Biochemist: The target is a plasmid maintenance system killer protein from a Dehalococcoidia bacterium: MAIRTWGPYVGRRYIERVNILMQVRDFDELADIPPLCFHPLTGDRAGQYAIRLTGQVRLVFALTGPNAVTVEEVVDYHG

The binder is a nanobody, numbered sequentially along its chain: QVQLQESGGGLVQPGGSLRLSCAASGSNFRVGLMGWYRQAPGKQREQVATITRGGKAWYADSVKGRFTISRDNAKNTVYLQMNSLKPEDTAVYYCNAFITDALGRRETSWGQGTQVTVSS

Here is the predicted structure of the unmutated complex.
Amino acid sequence: MAIRTWGPYVGRRYIERVNILMQVRDFDELADIPPLCFHPLTGDRAGQYAIRLTGQVRLVFALTGPNAVTVEEVVDYHG
Amino acid sequence: QVQLQESGGGLVQPGGSLRLSCAASGSNFRVGLMGWYRQAPGKQREQVATITRGGKAWYADSVKGRFTISRDNAKNTVYLQMNSLKPEDTAVYYCNAFITDALGRRETSWGQGTQVTVSS
Repeated sequence: MAIRTWGPYVGRRYIERVNILMQVRDFDELADIPPLCFHPLTGDRAGQYAIRLTGQVRLVFALTGPNAVTVEEVVDYHG
Repeated sequence: QVQLQESGGGLVQPGGSLRLSCAASGSNFRVGLMGWYRQAPGKQREQVATITRGGKAWYADSVKGRFTISRDNAKNTVYLQMNSLKPEDTAVYYCNAFITDALGRRETSWGQGTQVTVSS
């Protein structure tokens, strides 16, 4: 699905990033992986977080229940 | 399970200081990311500061240079030192923490909030 939607490069990055989110013990481990550019979000996205897929493409996600990670959006900041 | 206990809110004059504290308590848990959020009447909740176990921190632009987040990992406690307070800082401040239990289940915990009022 991801490769068909965003092409093979972004799609592979999406799959890789989702696997990381499912495997980490908690989100502060993401801050120790500099290429991810992990950061918290604010406003109507307070309590959500972002990591980098590639270039200016970001994966927005949250913990929405006990051990339940939800991908909220894939955002392209290219404008 | 894990409970967050906040303290340090109150009424203060503009230019004053407050120090908020939030301790996580319970058994057989690990605290990861901790932070402070705030919500003023009629506004969306906003991130104020967030800190990792290793001390990496993020701040909202509106508080940079005035607020400092810190933590004591031995006590599972996060602090927010708020200096040069302005009326615009008036809000309910909420503590937030990521918790991982002994079985590896991940969850987010929020405090009940503490009122900070900055007024002449």

How does it sit?

Structural biologist: These structures and outcomes are computed, so any effect on binding is a prediction, however plausible. CDR1 lies against target R25, D26 and D28, and CDR2 reaches the target's F38–P40 loop. CDR3 covers target F27, Y49 and L63, while framework residues meet target T42, D44 and A46.

Biochemist: The first trial is W58L. This CDR2 tryptophan rests on target A31, F38, H39 and P40.

Structural biologist: It ranks far worse, with no reliable pose. Leucine is hydrophobic too, but probably cannot cover the same surface as the broad indole ring.

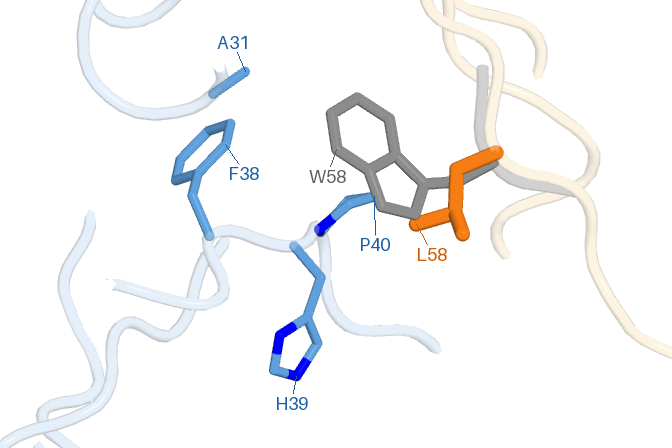
W58L beside target A31 and F38–P40, with the old side chain gray, the new one orange and target residues blue. Throughout, dashed lines are the polar contacts of just the one model drawn; only those that persist from model to model count as bonds in the text.

Biochemist: What about G32R/F98D? G32 in CDR1 grazes target D26 and D28; F98 in CDR3 contacts target F27, Y49 and L63.

Structural biologist: The pair ranks worse, and its placement is uncertain. Burying aspartate in a hydrophobic patch is probably costly, but the arginine could also contribute.

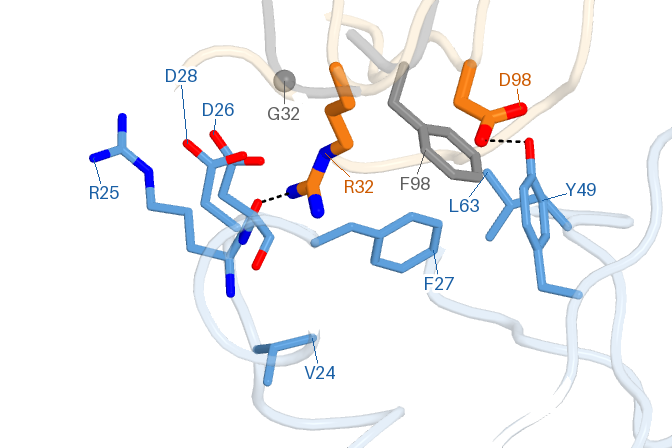
G32R/F98D near target D26, F27, D28, Y49 and L63.

Biochemist: And F98I, against that same patch?

Structural biologist: It ranks better and becomes the current lead. Isoleucine keeps all three contacts. Binder R105 and E107 now reach target N67 and P66, respectively, while T100 leaves target R25. A smaller hydrophobic residue may let CDR3 settle more comfortably.

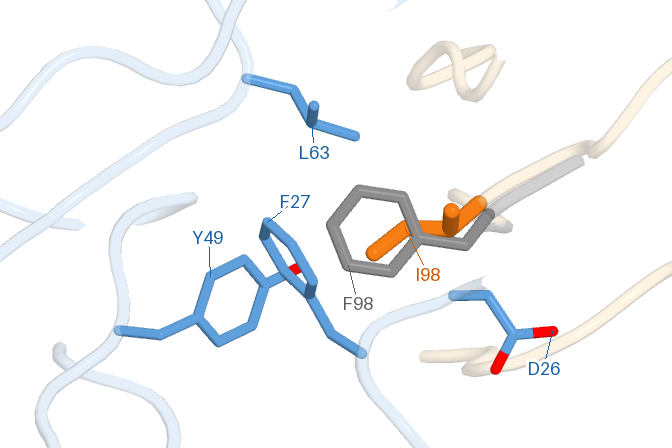
F98I with target F27, Y49 and L63.

Biochemist: Next is L33I/E107Y. In the current lead, CDR1's L33 touches target F38 and Y49, and CDR3's E107 touches target P66.

Structural biologist: The ranking is about the same, so neither is kept. I33 exchanges target Y49 for F27 and D28, while Y107 only skims the target. The contacts shift without evident benefit.

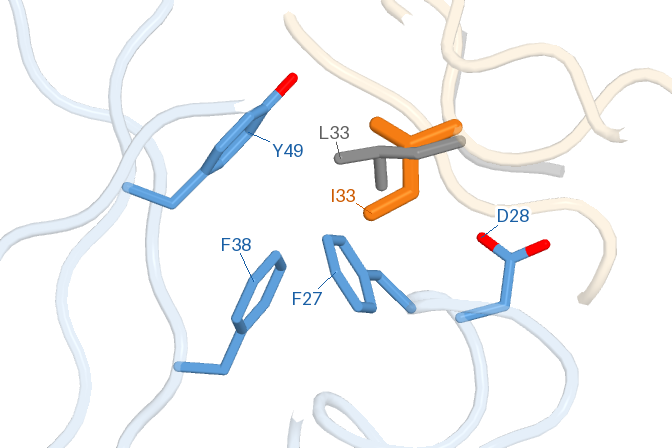
L33I with target F27, D28, F38 and Y49.

Biochemist: What does E107Y do alone, replacing the glutamate against target P66?

Structural biologist: Again the ranking hardly moves. The ring brushes target L63, G65 and P66, perhaps too lightly to matter in this design.

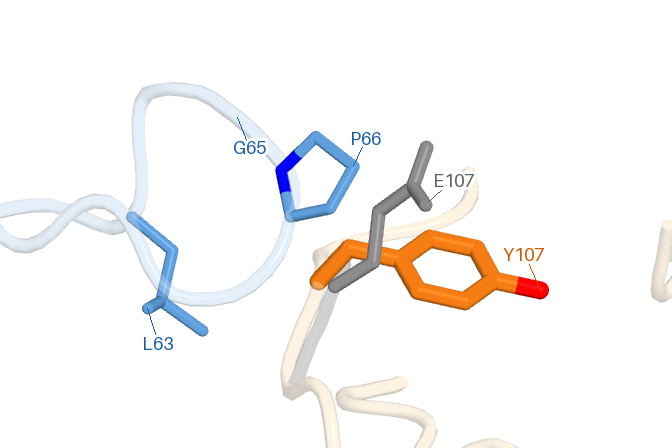
E107Y beside target L63, G65 and P66.

Biochemist: How about R106K? This CDR3 arginine hydrogen-bonds to target N67 and the backbone of L21 and V24, and lies against target R25 and L63.

Structural biologist: It ranks level with the current lead, which stays. Lysine loses the bonds to target L21 and V24 but keeps those to N67 and touches F27 and L63. Either long, basic side chain seems acceptable.

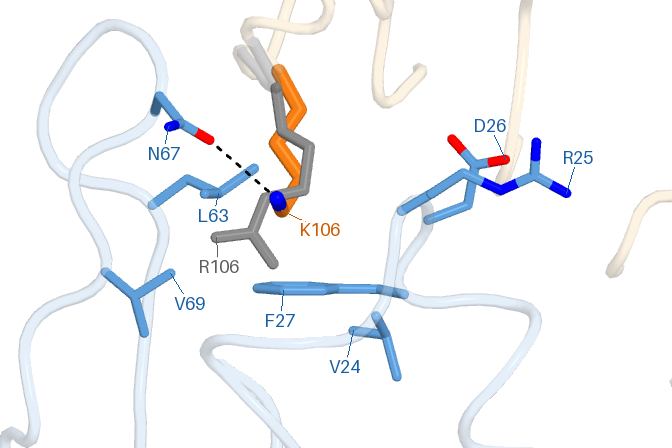
R106K near target V24, F27, L63 and N67.

Biochemist: W58G removes the side chain covering target A31 and F38–P40. What happens?

Structural biologist: The variant ranks far worse and has no dependable pose. As with leucine, lost ring packing is the likely cause.

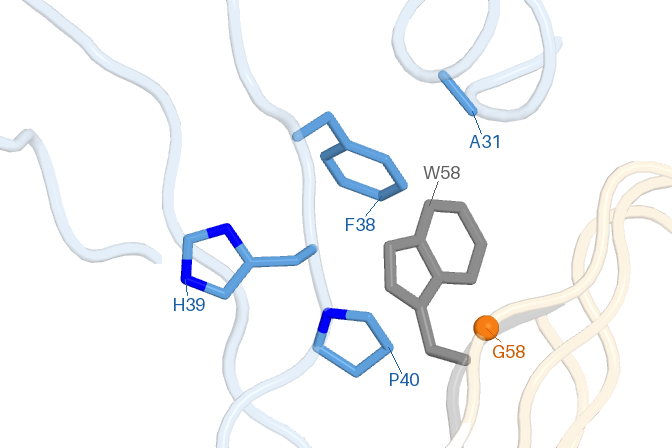
W58G opposite target A31 and F38–P40.

Biochemist: And G104R, where the CDR3 glycine just brushes target N67?

Structural biologist: There is no real change in rank. Arginine lies against target R25, where added packing may offset repulsion between like charges.

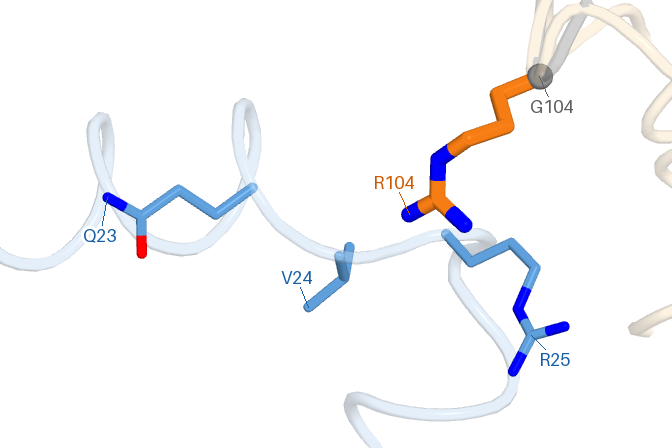
G104R near target Q23, V24 and R25.

Biochemist: In CDR1, R30 forms a salt bridge with target D26 but sits near the positive target R25. How does R30Y fare?

Structural biologist: It ranks much the same, so arginine stays. Tyrosine rests on target R25. Losing both an attraction and a repulsion may roughly cancel out.

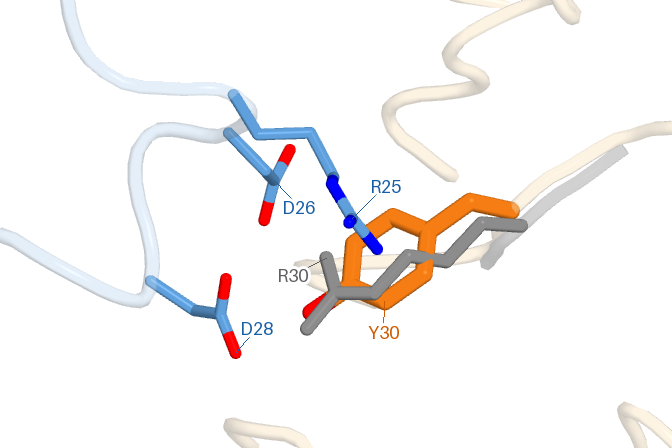
R30Y with target R25, D26 and D28.

Biochemist: Then comes G32P/L33I. The glycine scarcely meets target D26 and D28; the leucine contacts target F38 and Y49.

Structural biologist: Together they rank better, and both join F98I in the current lead. Both now touch target F27, which binder I98 leaves, and CDR2's T52 and G54 gain hydrogen bonds to target D28. Proline may stiffen CDR1 in a useful shape, though this trial cannot divide the credit.

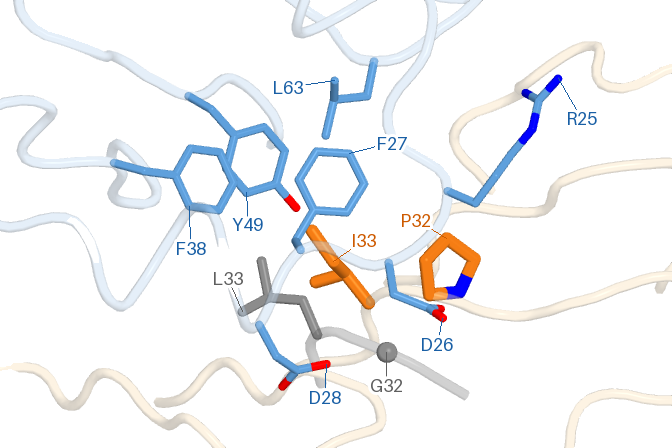
G32P/L33I with target F27, D28, F38 and Y49.

Biochemist: What of K56V? That CDR2 lysine now leans on target A31.

Structural biologist: The ranking is essentially unchanged, and lysine stays. Valine keeps the contact, suggesting that the charge matters little. The two new CDR2 bonds to target D28 disappear, so they seem dispensable.

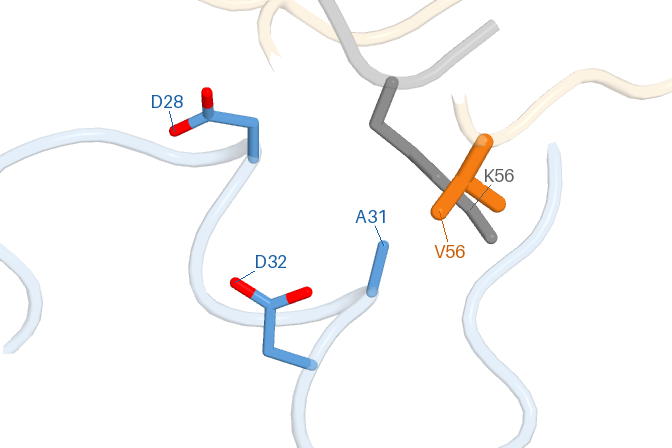
K56V near target D28, A31 and D32.

Biochemist: And W58D? In the current lead, the tryptophan also hydrogen-bonds to the backbone of target F38, besides its usual packing.

Structural biologist: It ranks far worse, without a credible pose. Aspartate puts charge on a largely nonpolar surface, but given the leucine and glycine results, losing the ring is probably enough.

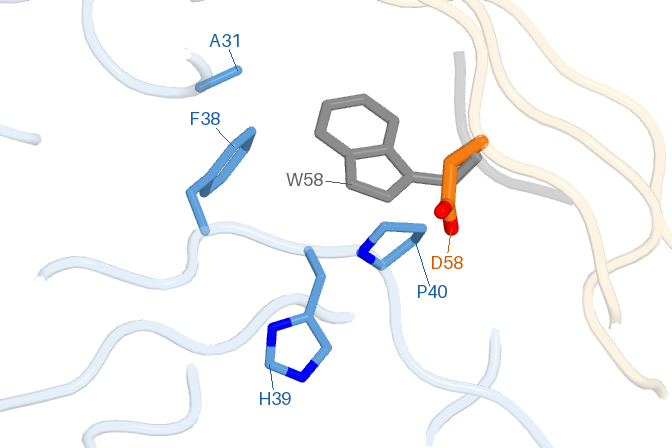
W58D, laid onto the earlier design's pose, with target A31 and F38–P40.

Biochemist: Consider P32F/I33F. Both existing residues touch target F27, and I33 also meets target F38 and Y49.

Structural biologist: This combination ranks far worse. F32 spreads over target D26, F27 and D28, while F33 shifts from target F27 toward A31. Binder W58 loses its hydrogen bond. The two rings may crowd the interface.

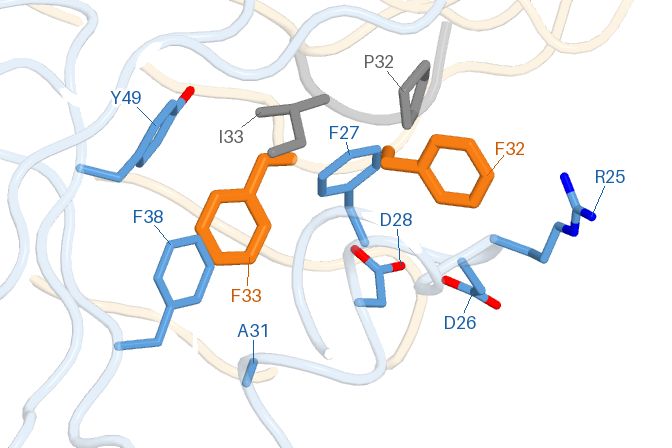
P32F/I33F among target D26, F27, D28, A31, F38 and Y49.

Biochemist: What about W58L/R106F? W58 covers target A31 and F38–P40. R106 now contacts target F27, L63, T64 and A68, and bonds to the backbone of target L21, V24, G65 and A68.

Structural biologist: It ranks far worse, and no trustworthy pose emerges. W58L alone did the same in the starting design, so this says little about phenylalanine at 106.

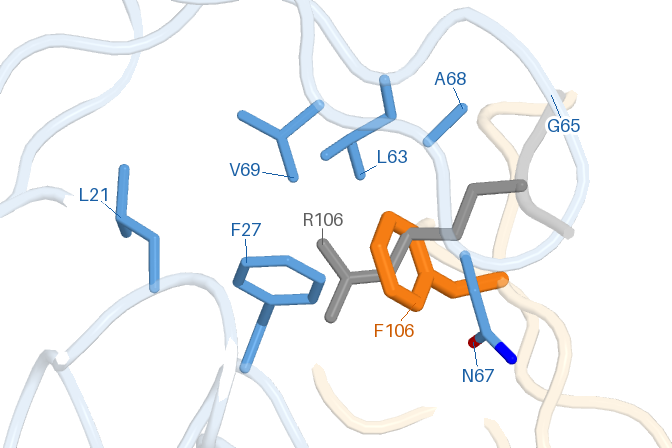
R106F near target L21, F27, L63 and N67.

Biochemist: And I33F alone, where isoleucine meets target F27, F38 and Y49?

Structural biologist: That also ranks far worse. Phenylalanine touches the same three residues, but binder R106 loses its contacts with target L63, G65 and A68. The larger ring may disturb how CDR3 sits, and it could account for the P32F/I33F result.

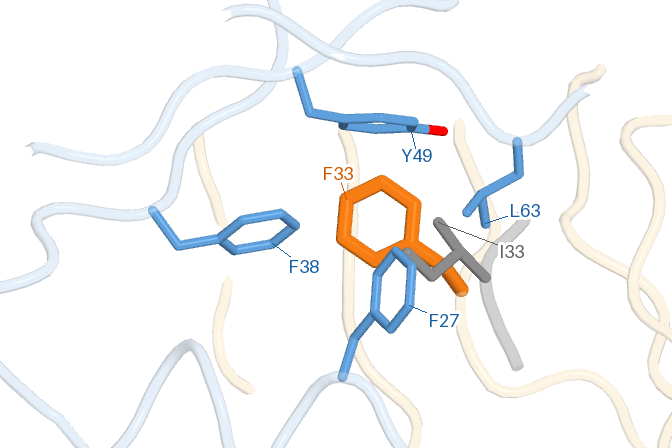
I33F with target F27, F38 and Y49.

Biochemist: P32S replaces the proline against target F27. How does it compare?

Structural biologist: It ranks worse than the current lead. Serine makes only glancing contact with target D26, F27 and D28. Since I33 is retained, proline itself evidently contributes, perhaps through rigidity and compact packing.

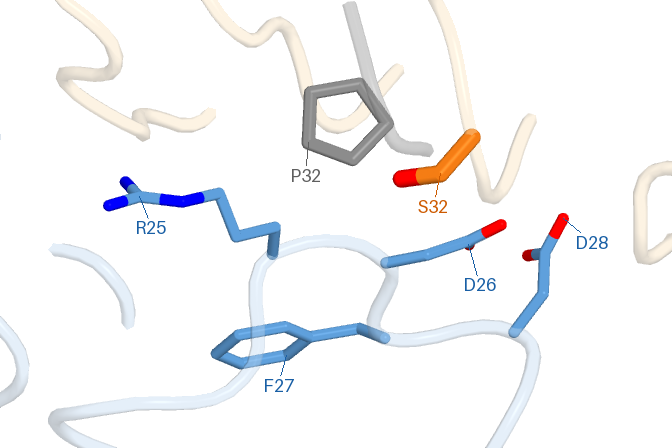
P32S beside target D26, F27 and D28.

Biochemist: Next, T50D/G104R. CDR2's T50 rests on target P40, and G104 now grazes target A68.

Structural biologist: The pair ranks far worse. D50 still touches target P40, and R104 again meets target R25. G104R was neutral in an earlier design, so I suspect the cost of burying aspartate against proline, though T50D is not tested alone.

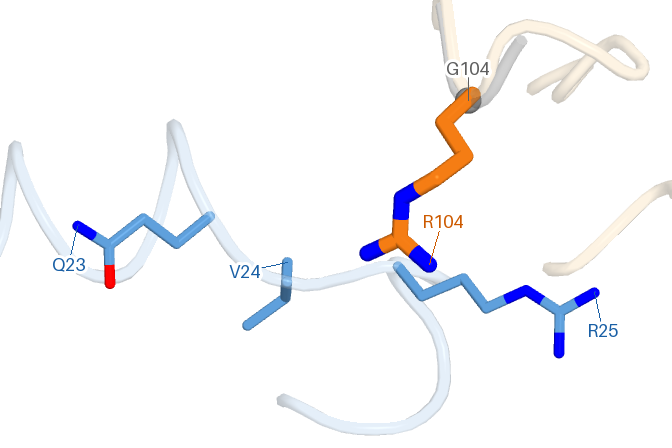
G104R near target Q23, V24 and R25, with the old binder laid onto the new pose.

Biochemist: What does E107Y do in the current lead, where the glutamate only brushes target L63 and T64?

Structural biologist: Here it ranks better and is carried forward. Tyrosine still only skims target L63, G65 and P66. Binder P32 and I33 gain contact with target D28, but that also happened with K56V, to no benefit. The contacts don't explain the gain, which seems to depend on the CDR1 mutations.

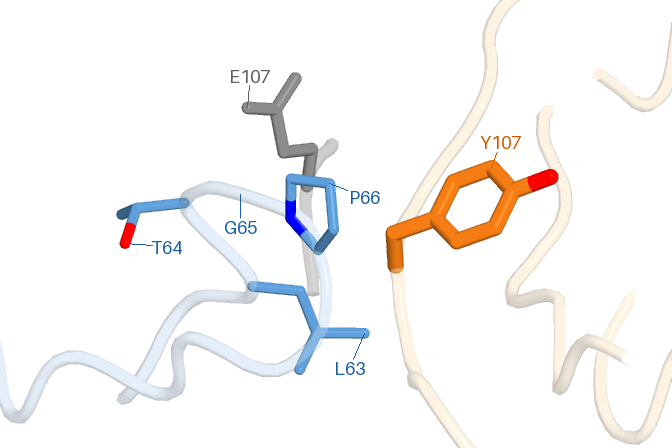
E107Y with target L63, T64, G65 and P66.

Biochemist: And Y107R, replacing that lightly touching ring?

Structural biologist: Arginine ranks worse, so tyrosine stays. It just reaches target L63 and T64, as glutamate did. An uncharged ring may suit this edge better than either charge, though the contacts are too faint to establish why.

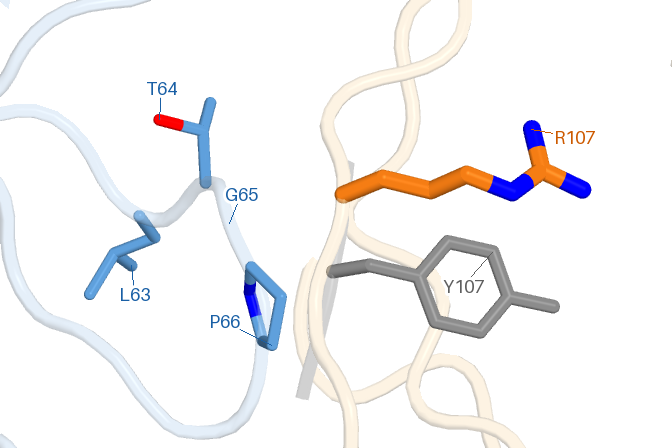
Y107R with target L63, T64, G65 and P66.

Biochemist: Which design is best overall?

Structural biologist: G32P/L33I/F98I/E107Y, which ranks far better than the start and has a confidently predicted interface: QVQLQESGGGLVQPGGSLRLSCAASGSNFRVPIMGWYRQAPGKQREQVATITRGGKAWYADSVKGRFTISRDNAKNTVYLQMNSLKPEDTAVYYCNAIITDALGRRYTSWGQGTQVTVSS

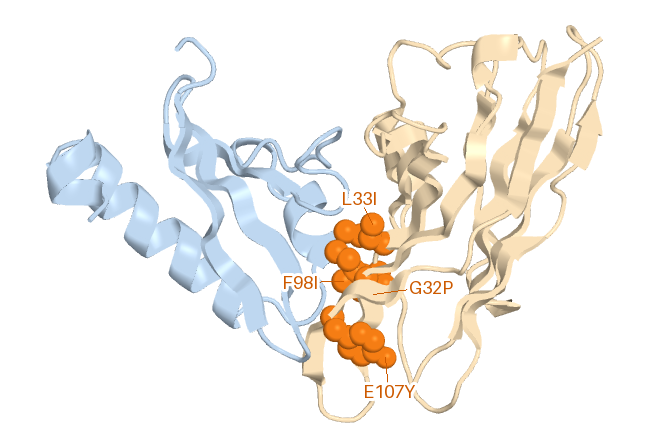
The final complex, with the target pale blue, the binder pale orange and side chains that differ from the start as orange spheres.

Biochemist: So what does this target want from a binder?

Structural biologist: The predictions favor tryptophan at binder position 58, spanning target A31 and F38–P40; every replacement tried ranks far worse. Around target F27, F38, Y49 and L63, they favor compact hydrophobic residues: proline at 32 and isoleucine at 98 and 33, although isoleucine's own advantage over leucine at 33 is unproven. Tyrosine at 107 helps once that CDR1 pair is present.

Binder positions 30, 56 and 104 tolerate the mutations tried singly, and 106 accepts arginine or lysine. The predictions argue against phenylalanine at 33, serine at 32 and arginine at 107. Aspartate at 50 or 98, facing nonpolar target surface, is probably best avoided too, though each appears only alongside another mutation.